# Design review: a minibinder for branched-chain-amino-acid transaminase

The target was a branched-chain-amino-acid transaminase from Planctomycetia.

Target sequence: MLLPKYDVSLRLLNSDQSNPTPIALFNEDIVPRGHLHIELDDIGFVMGTTISERLRTFGGQLFQADEHFARLALSLESVGIASVELLSRVQAAAIEIIAHNRALSGTGSDLGLVVLITPGRAATNEPTVLVYSSALPFSEMHRWYSDGVSLQVASHRQVPETCWPSHLKCRSRMHYYLADREARSKQSDARALLLDQQGNVAEASTANLLIYNKNKALVSPRKENILPGISLSVLEKLAAQLGVDFQYADFSAAELMEADEVMLCSTSPSVWAVRECNGQACGAGADGEMVRTLQQGFSDLVGLDIVAQAAELAAR

Starting binder: GDIPEGAVLVMIMSWTEKNEKGEIVDVQANTYYDAKERQIVQESFIYNHKTGKTTRVIAIFKRKN

Predicted complex (target, then binder):
């Protein structure tokens, strides 16, 4: 239970400080957002061992927080960082950070939340812990919902499960950086699509991919070849509620091109359409019946129209 | 107890656990931030599968100085 474990030391910088700026967590301290830093000899920087989670709010409430924190716990276990006290501290900080920072942005807006945890500096053997809010990309999400997105198949492959467990969410993302650079050199607004080591579709940079095939099934690549996203699991549950078959299976880029709909899912935009791959139209684009149904399912679940929200907040 | 006026709901979590008697309980925790008192307020609904009863618990947490 969260409450029995919420006995962590959180320090205010100054109890008299009415701070009009965003706040964040640095290790055990609530600080102004601009005070966050990482030491050059931190293992998270030196070795790339930076465990991460990213959440967002809908109507000021952190969505799927229990699933996100469970994945964070699993990631921390995978790298040998003790998680019980750490998770309590992060959750308490997340609550205060979201409440404070959202109040600064006014009613009707929502925030992302980022958690970064490293083993820290080797000499101290104390983890570095960072928690901060971020703006959500409402202008980009509005365009994605309206137009769909373009993919370019990258020559860089997804990291195989033999390098680290597929469920380990970390900032070791050199392959995404290189893949996206390649994609944008071919088409400036494209996102990279990475294949697995066997040449099957894995995922886009920082987003899971799924298709709606001609047999009326939603199909995701197999979990061992992707980071199994929290949004992907929400879509699996929505599919079950809708009576739509949902499968985890291998498929090629050629099979993707034959699908009735192609879509991406991730924390900020929930679910949105792919309109083309390698410059060639695919799926049904943003007007696809299945992607619109899933967007409505997300909207019902979170108690607000996610598509309308992006359009409204993009105009501000 | 009541949720303090002006507290904002930030997080809802649900899980299943065993209580101190080893009984299976389902917990839903609604977690608020009360900016006026600088405190976290958690309202928990605890359903006990053995007894069929739901208990409501309000807990308040403040930072250590």
């Amino acid at each position: 239970m969260l409450l029995p474990k919420y006995d962590v030391s959180l320090r205010l910088l100054n109890s008299d400080q009415s701070n009009p700026t965003p706040i964040a967590l640095f290790n055990e301290d609530i600080v102004p957002r601009g005070h966050l830093h990482i030491e050059l000899d931190d293992i998270g920087f030196v070795m790339g061992t930076t465990i991460s989670e990213r959440l967002r709010t809908f109507g000021g409430q952190l969505f799927q927080a229990d699933e996100h924190f469970a994945r964070l716990a699993l990631s921390l276990e995978s790298v040998g960082i003790a998680s019980v006290e750490l998770l309590s501290r992060v959750q308490a900080a997340a609550i205060e950070i979201i409440a404070h920072n959202r109040a600064l942005s006014g009613t009707g807006s929502d925030l992302g939340l980022v958690v970064l945890i490293t083993p820290g500096r080797a000499a101290t053997n104390e983890p570095t812990v960072l928690v901060y809010s971020s703006a959500l990309p409402f202008s980009e999400m509005h365009r994605w919902y309206s137009d769909g997105v373009s993919l370019q198949v990258a020559s860089h492959r997804q990291v195989p499960e033999t390098c680290w467990p597929s469920h380990l969410k970390c900032r070791s993302r050199m392959h995404y950086y290189l893949a996206d650079r390649e994609a944008r050199s071919k088409q400036s607004d494209a996102r990279a699509l990475l294949l697995d080591q066997q040449g099957n579709v894995a995922e886009a940079s920082t987003a899971n991919l799924l298709i709606y095939n001609k047999n009326k099934a939603l199909v995701s690549p197999r979990k061992e070849n992707i980071l199994p996203g929290i949004s992907l699991s929400v879509l699996e549950k929505l599919a079950a509620q809708l009576g739509v078959d949902f499968q985890y299976a291998d498929f090629s880029a050629a099979e993707l091109m034959e699908a009735d709909e192609v879509m991406l899912c991730s924390t900020s935009p929930s679910v949105w359409a792919v309109r083309e791959c390698n410059g060639q139209a695919c799926g049904a684009g943003a007007d696809g019946e299945m992607v619109r149904t899933l967007q409505q399912g997300f909207s019902d679940l979170v108690g607000l129209d996610i598509v309308a929200q992006a359009a409204e907040l993009a105009a501000r | 107890g009541d949720i303090p006026e002006g507290a904002v709901l930030v997080m809802i979590m649900s899980w299943t656990e065993k209580n101190e008697k080893g009984e299976i309980v389902d917990v839903q925790a609604n977690t608020y931030y009360d900016a006026k008192e600088r405190q976290i307020v958690q309202e928990s609904f605890i359903y006990n599968h053995k007894t069929g009863k739901t208990t409501r618990v309000i807990a308040i947490f403040k930072r250590k100085n």

All structures and binding outcomes here were computed, and none was tested by experiment.

## Round 1: Ile12 to Lys

The binder's Ile12, in its first strand, only grazed the target's Gln61. Modelled with the target, the Lys variant seemed about the same as a binder, so the starting design remained the template, the best design so far. Lys grazed Gln61 too, and such a marginal contact probably left room for a charged side chain.

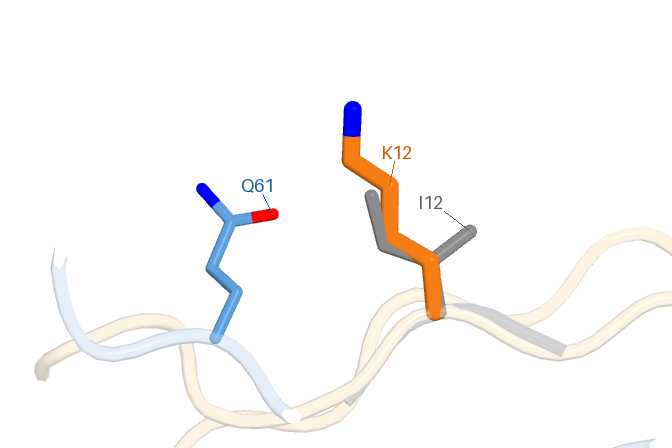
Ile12 to Lys beside the target's Gln61, with the old side chain gray, the new one orange and target residues blue. Throughout, dashed lines are the polar contacts of just the one model drawn; only those that persist from model to model count as bonds in the text.

## Round 2: Leu9 to Phe and Ile40 to Leu

The binder's Leu9 lay against the target's Gln61, while Ile40, in the third strand, touched the target's Tyr6, Ala92 and Ile95. The variant was expected to bind far less tightly than the template. It had no reliable placement, and either the added ring or the altered branching could have spoiled the fit.

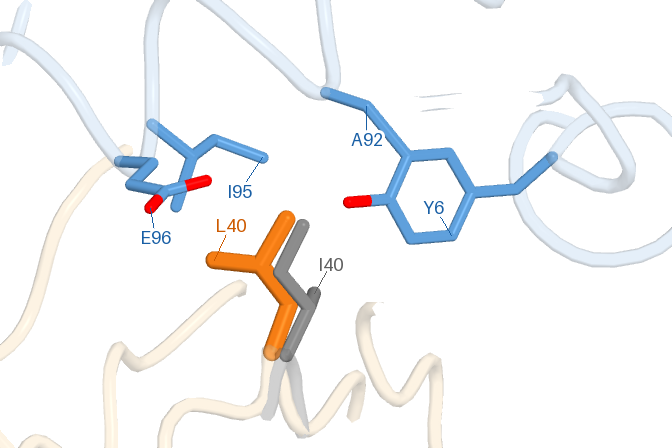
Ile40 to Leu, overlaid on the template's pose, near the target's Tyr6, Ala92 and Ile95.

## Round 3: Tyr33 to Val and Arg63 to Met

The binder's Tyr33, in the second strand, covered the target's helical Ile95, Glu96 and Ala99. Arg63, in the fourth, met the target's Leu10 and Leu12 and formed a salt bridge with Glu96. Grafting both changes onto the template greatly loosened its predicted grip. No dependable pose emerged, perhaps because two contacts with Glu96 were disturbed at once.

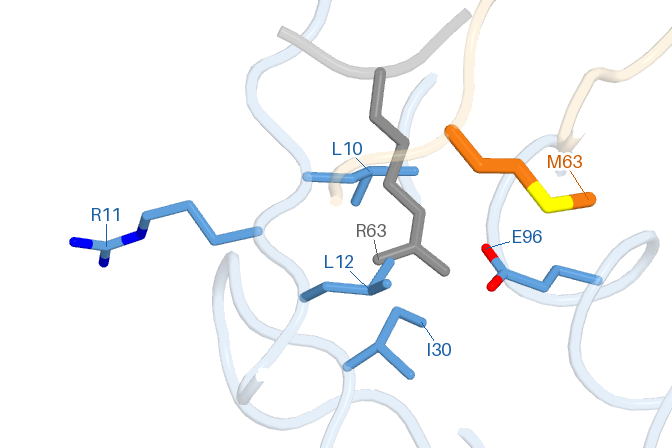
Arg63 to Met, overlaid on the template's pose, near the target's Leu10, Leu12 and Glu96.

## Round 4: Tyr33 to Asn and Lys64 to Phe

The binder's Tyr33 again gave up its helix-covering ring, while Lys64, in the tail, lost the charge that paired with the target's Asp7. Predicted binding deteriorated sharply, leaving the placement uncertain. Both Tyr33 replacements had now fared badly, suggesting that the ring mattered, though neither was made alone.

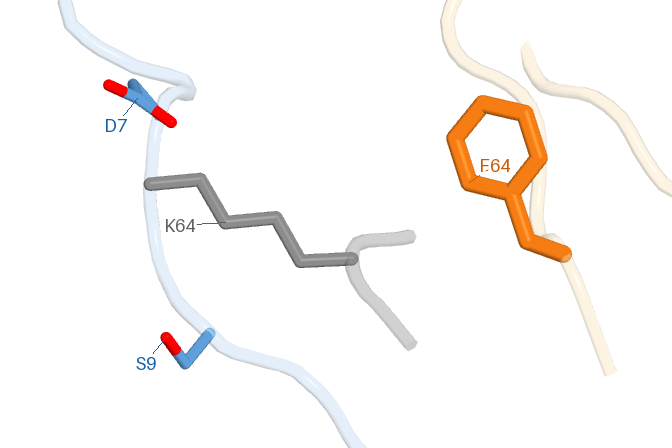
Lys64 to Phe, overlaid on the template's pose, near the target's Asp7 and Ser9.

## Round 5: Val10 to Ala

The binder's Val10 made a backbone-to-backbone hydrogen bond with the target's Leu62 and nestled against its Ile95 and Ile98. Per the model, Ala probably lowered affinity. The hydrogen bond and Ile95 contact survived, and the binder's Met11 picked up Leu62, but Ile98 was out of reach. Removing two methyl groups likely left this hydrophobic spot underfilled.

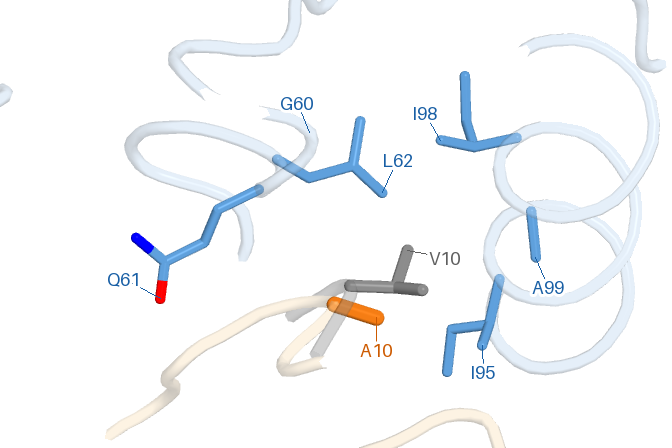
Val10 to Ala among the target's Leu62, Ile95 and Ile98.

## Round 6: Met13 to Lys

The binder's Met13 rested against the target's Asp66 and Gln91. With Lys there, computed binding dropped steeply, and no trustworthy pose remained. Although a nearby Asp might seem to invite a positive charge, the site probably needed Met's nonpolar packing, and partly burying an ammonium group is costly.

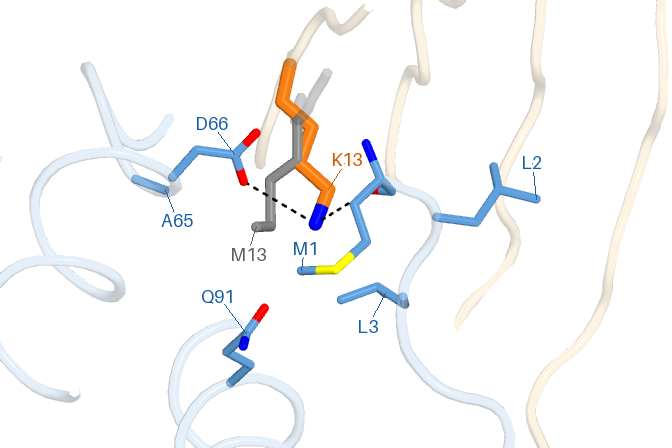
Met13 to Lys near the target's Ala65, Asp66 and Gln91.

## Round 7: Arg38 to Asn and Ile40 to Met

The binder's Arg38 brushed the target's Leu12, Ser15 and Gln17, and Ile40 sat against its Tyr6, Ala92 and Ile95. The modelled variant appeared to be a much weaker binder, with no settled position. Losing Arg's reach or Ile's compact shape could each have contributed.

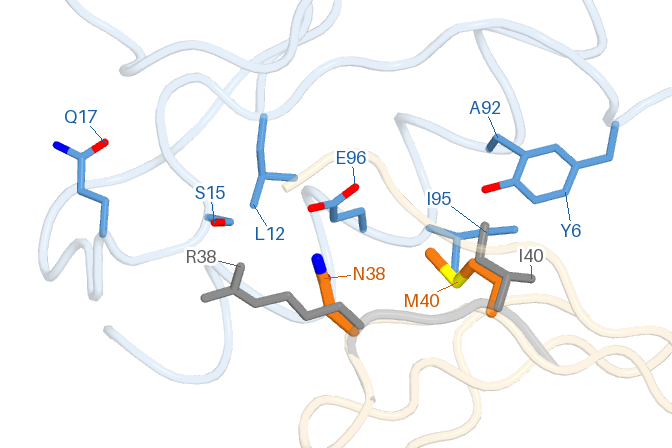
Arg38 to Asn and Ile40 to Met, overlaid on the template's pose, near the target's Leu12, Ala92 and Ile95.

## Round 8: Met11 to Leu and Phe61 to Thr

The binder's Met11 touched the target's Ala65 and Ile95, and Phe61, in the fourth strand, leaned on the target's Tyr6. The variant was expected to bind far more weakly than the template and could not be placed reliably. Leu is less flexible than Met and Thr offers less nonpolar surface than Phe, but their effects could not be separated.

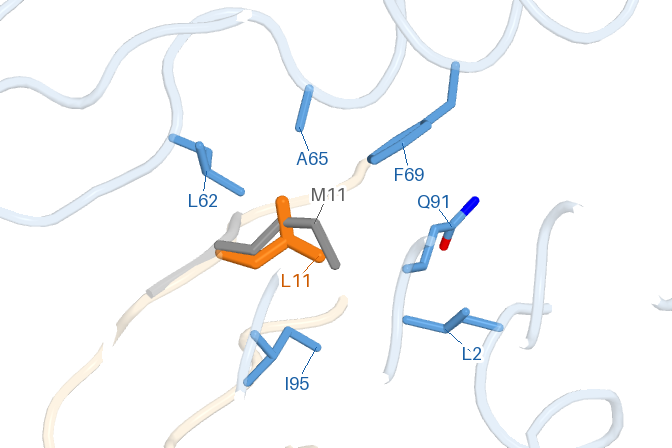
Met11 to Leu, overlaid on the template's pose, near the target's Leu62, Ala65 and Ile95.

## Round 9: Val10 to Phe and Lys64 to Ser

The binder's Val10 sat against the target's Ile95 and Ile98, while Lys64 paired with its Asp7. Adding these changes to the template severely weakened its predicted hold, and the pose became uncertain. Phe may have crowded the site that Ala underfilled, although losing Lys64 could also have been responsible.

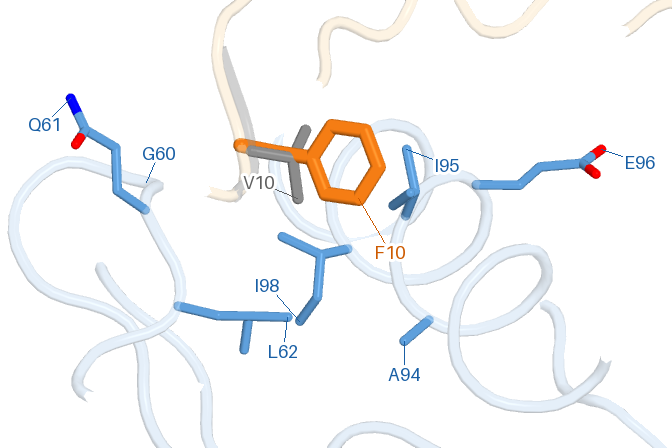
Val10 to Phe, overlaid on the template's pose, near the target's Leu62, Ile95 and Ile98.

## Round 10: Leu9 to Val and Phe61 to Leu

The binder's Leu9 contacted the target's Gln61, and Phe61 its Tyr6. After both changes, modelled binding deteriorated greatly, without a credible placement. Both side chains stayed hydrophobic but shrank, and the earlier contacts did not explain so large a loss.

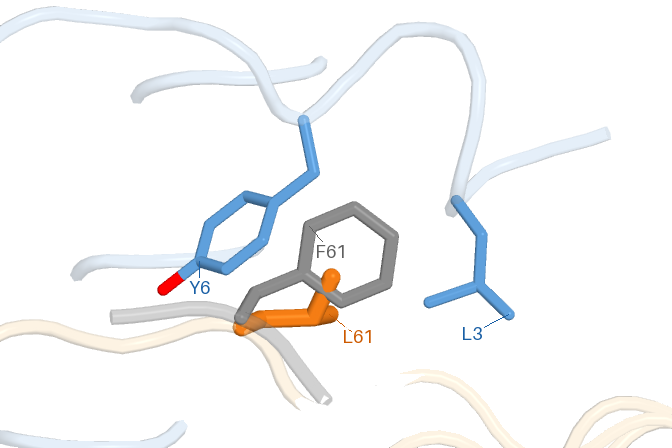
Phe61 to Leu, overlaid on the template's pose, near the target's Leu3 and Tyr6.

## Round 11: Ser14 to Thr and Thr31 to Tyr

The binder's Ser14 hydrogen-bonded through its backbone to the target's Asp66, and Thr31, in the second strand, touched the target's Ile95. Per the model, the pair probably boosted affinity, and this variant became the template.

Thr14 kept the backbone bond and added a second hydrogen bond to Asp66. Tyr31 retained Ile95 and also reached the target's Leu3, while the binder's Lys64 gained packing against Asp7. A hydroxyl suits a carboxylate and a ring can span two aliphatic side chains, so either change may have helped.

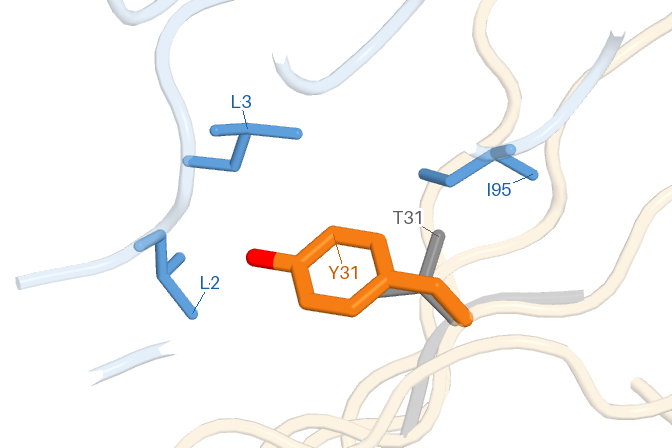
Thr31 to Tyr near the target's Leu2, Leu3 and Ile95.

## Round 12: Gln42 to Trp

The binder's Gln42, in the third strand, skimmed the target's Leu2 and Leu3. Given Trp, predicted binding dropped. The ring lay against the target's Pro4, and the binder's Tyr33 gained a hydrogen bond to the target's Glu96. These added contacts did not account for the decline.

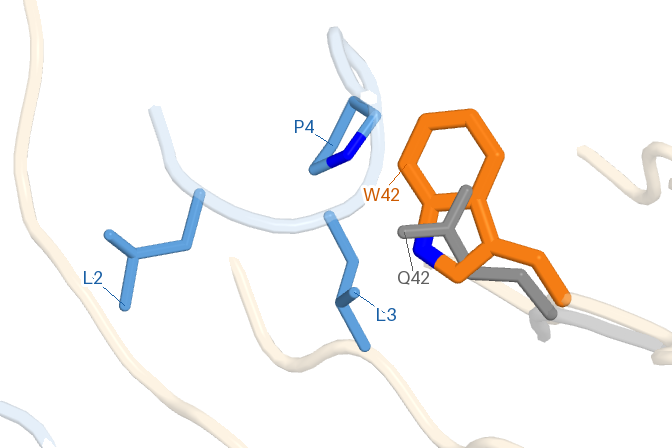
Gln42 to Trp beside the target's Leu2, Leu3 and Pro4.

## Round 13: Gln42 to Val

The binder's Gln42, still lightly touching the target's Leu2 and Leu3, was next exchanged for a small branched residue. The modelled variant seemed a weaker binder than the template. Val also met the target's Pro4, while the binder's Lys64 lost its packing against Asp7. With both large and small hydrophobic residues losing, this edge position may have preferred a polar one.

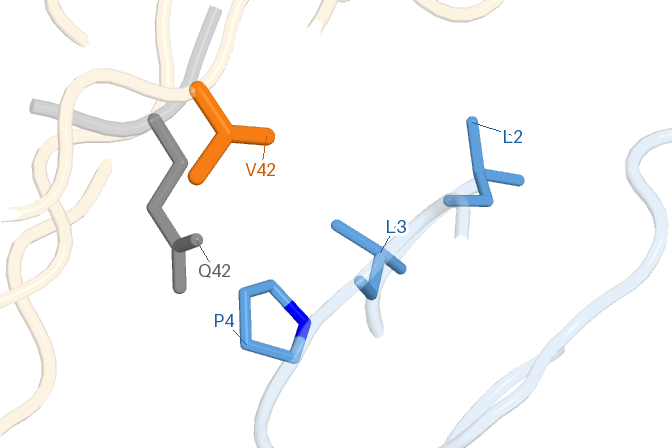
Gln42 to Val beside the target's Leu2, Leu3 and Pro4.

## Round 14: Arg63 to Met

In the current template, the binder's Arg63 lay against the target's Leu10 and formed a salt bridge with its Glu96. The Met variant was expected to bind more tightly, and it became the template.

Met63 made only glancing contact with the target's Val8 and Ala92, but Glu96 acquired a hydrogen bond from the binder's Tyr33 and a salt bridge from Arg38. Removing Arg63 plausibly let Arg38 take over the acid. This also pointed toward Tyr33 to Val as the trouble in round 3, although the template had since changed.

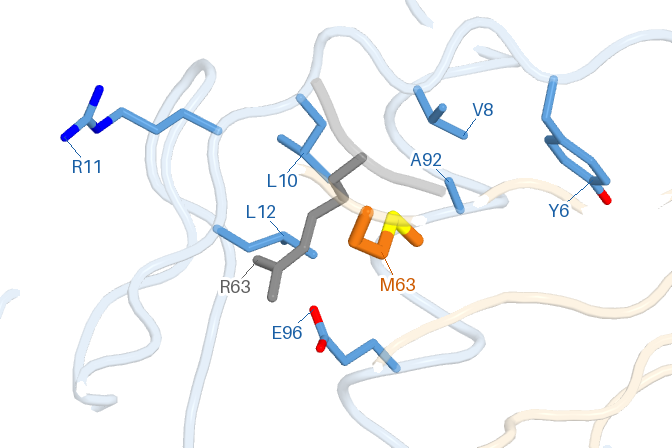
Arg63 to Met near the target's Val8, Leu10, Ala92 and Glu96.

## Round 15: Ile40 to Met

The binder's Ile40 now contacted the target's Ala92 and Ile95. Grafting Met onto the template loosened its predicted grip. Met touched the same two residues, so the contacts gave no explanation. Ile's beta branching may have suited the strand better, consistent with the losses when Leu or Met appeared here in paired changes.

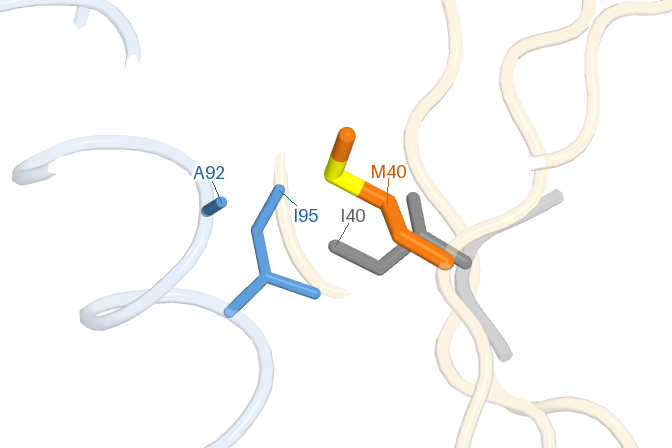
Ile40 to Met against the target's Ala92 and Ile95.

## Round 16: Ile12 to Lys and Phe61 to Ile

The binder's Ile12 grazed the target's Gln61, and Phe61 rested on its Tyr6. Predicted binding improved after the two changes, and both were kept.

Lys12 brushed the target's Gln61 and Ala65, Ile61 lay against its Val8 rather than Tyr6, and the binder's Met63 gained contact with Glu96. Since Lys12 alone had been neutral on the starting design, Ile61 was the likelier contributor, though it was never isolated. Being both hydrophobic and beta-branched may have set it apart from Thr and Leu, which were also tried only in pairs.

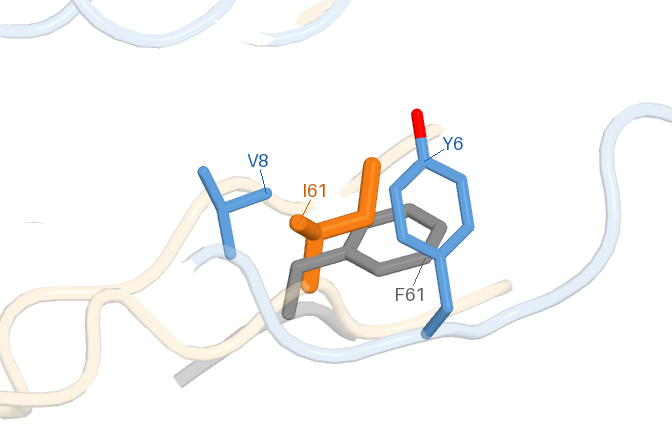
Phe61 to Ile near the target's Tyr6 and Val8.

## The resulting design

The round 16 variant was the best overall, with a confidently modelled interface and far better predicted binding than the start. It carried Lys12, Thr14, Tyr31, Ile61 and Met63.

Final binder: GDIPEGAVLVMKMTWTEKNEKGEIVDVQANYYYDAKERQIVQESFIYNHKTGKTTRVIAIIKMKN

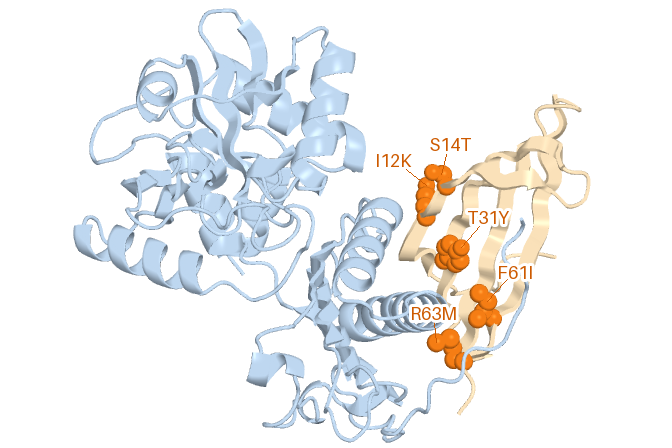
The final complex, with the target pale blue, the binder pale orange and side chains differing from the start as orange spheres.

## What the predictions favored

The predictions favored nonpolar packing around the target's Ile95, supplied by the binder's Val10, Met11, Tyr31, Tyr33 and Ile40. Positions 10 and 40 did best with branched aliphatic side chains, and 31 and 33 with aromatic rings. Nearby, uncharged Met13 covered the target's Ala65, Asp66 and Phe69.

Polar contacts framed this patch. The binder's Thr14 hydrogen-bonded to the target's Asp66, while Tyr33 and Arg38 engaged its Glu96, with neutral Met preferred to Arg at binder position 63. Backbone hydrogen bonds joined the binder's Val10 to the target's Leu62, and its Lys62 and Lys64 to the target's Val8 to Leu10 loop, where Ile61 added packing.

The clearest changes to avoid in the binder were Lys at 13, Ala at 10, Met at 40 and hydrophobic residues at 42. The predictions also discouraged replacing Leu9, Met11, Tyr33, Arg38 or Lys64, though that evidence came only from paired changes.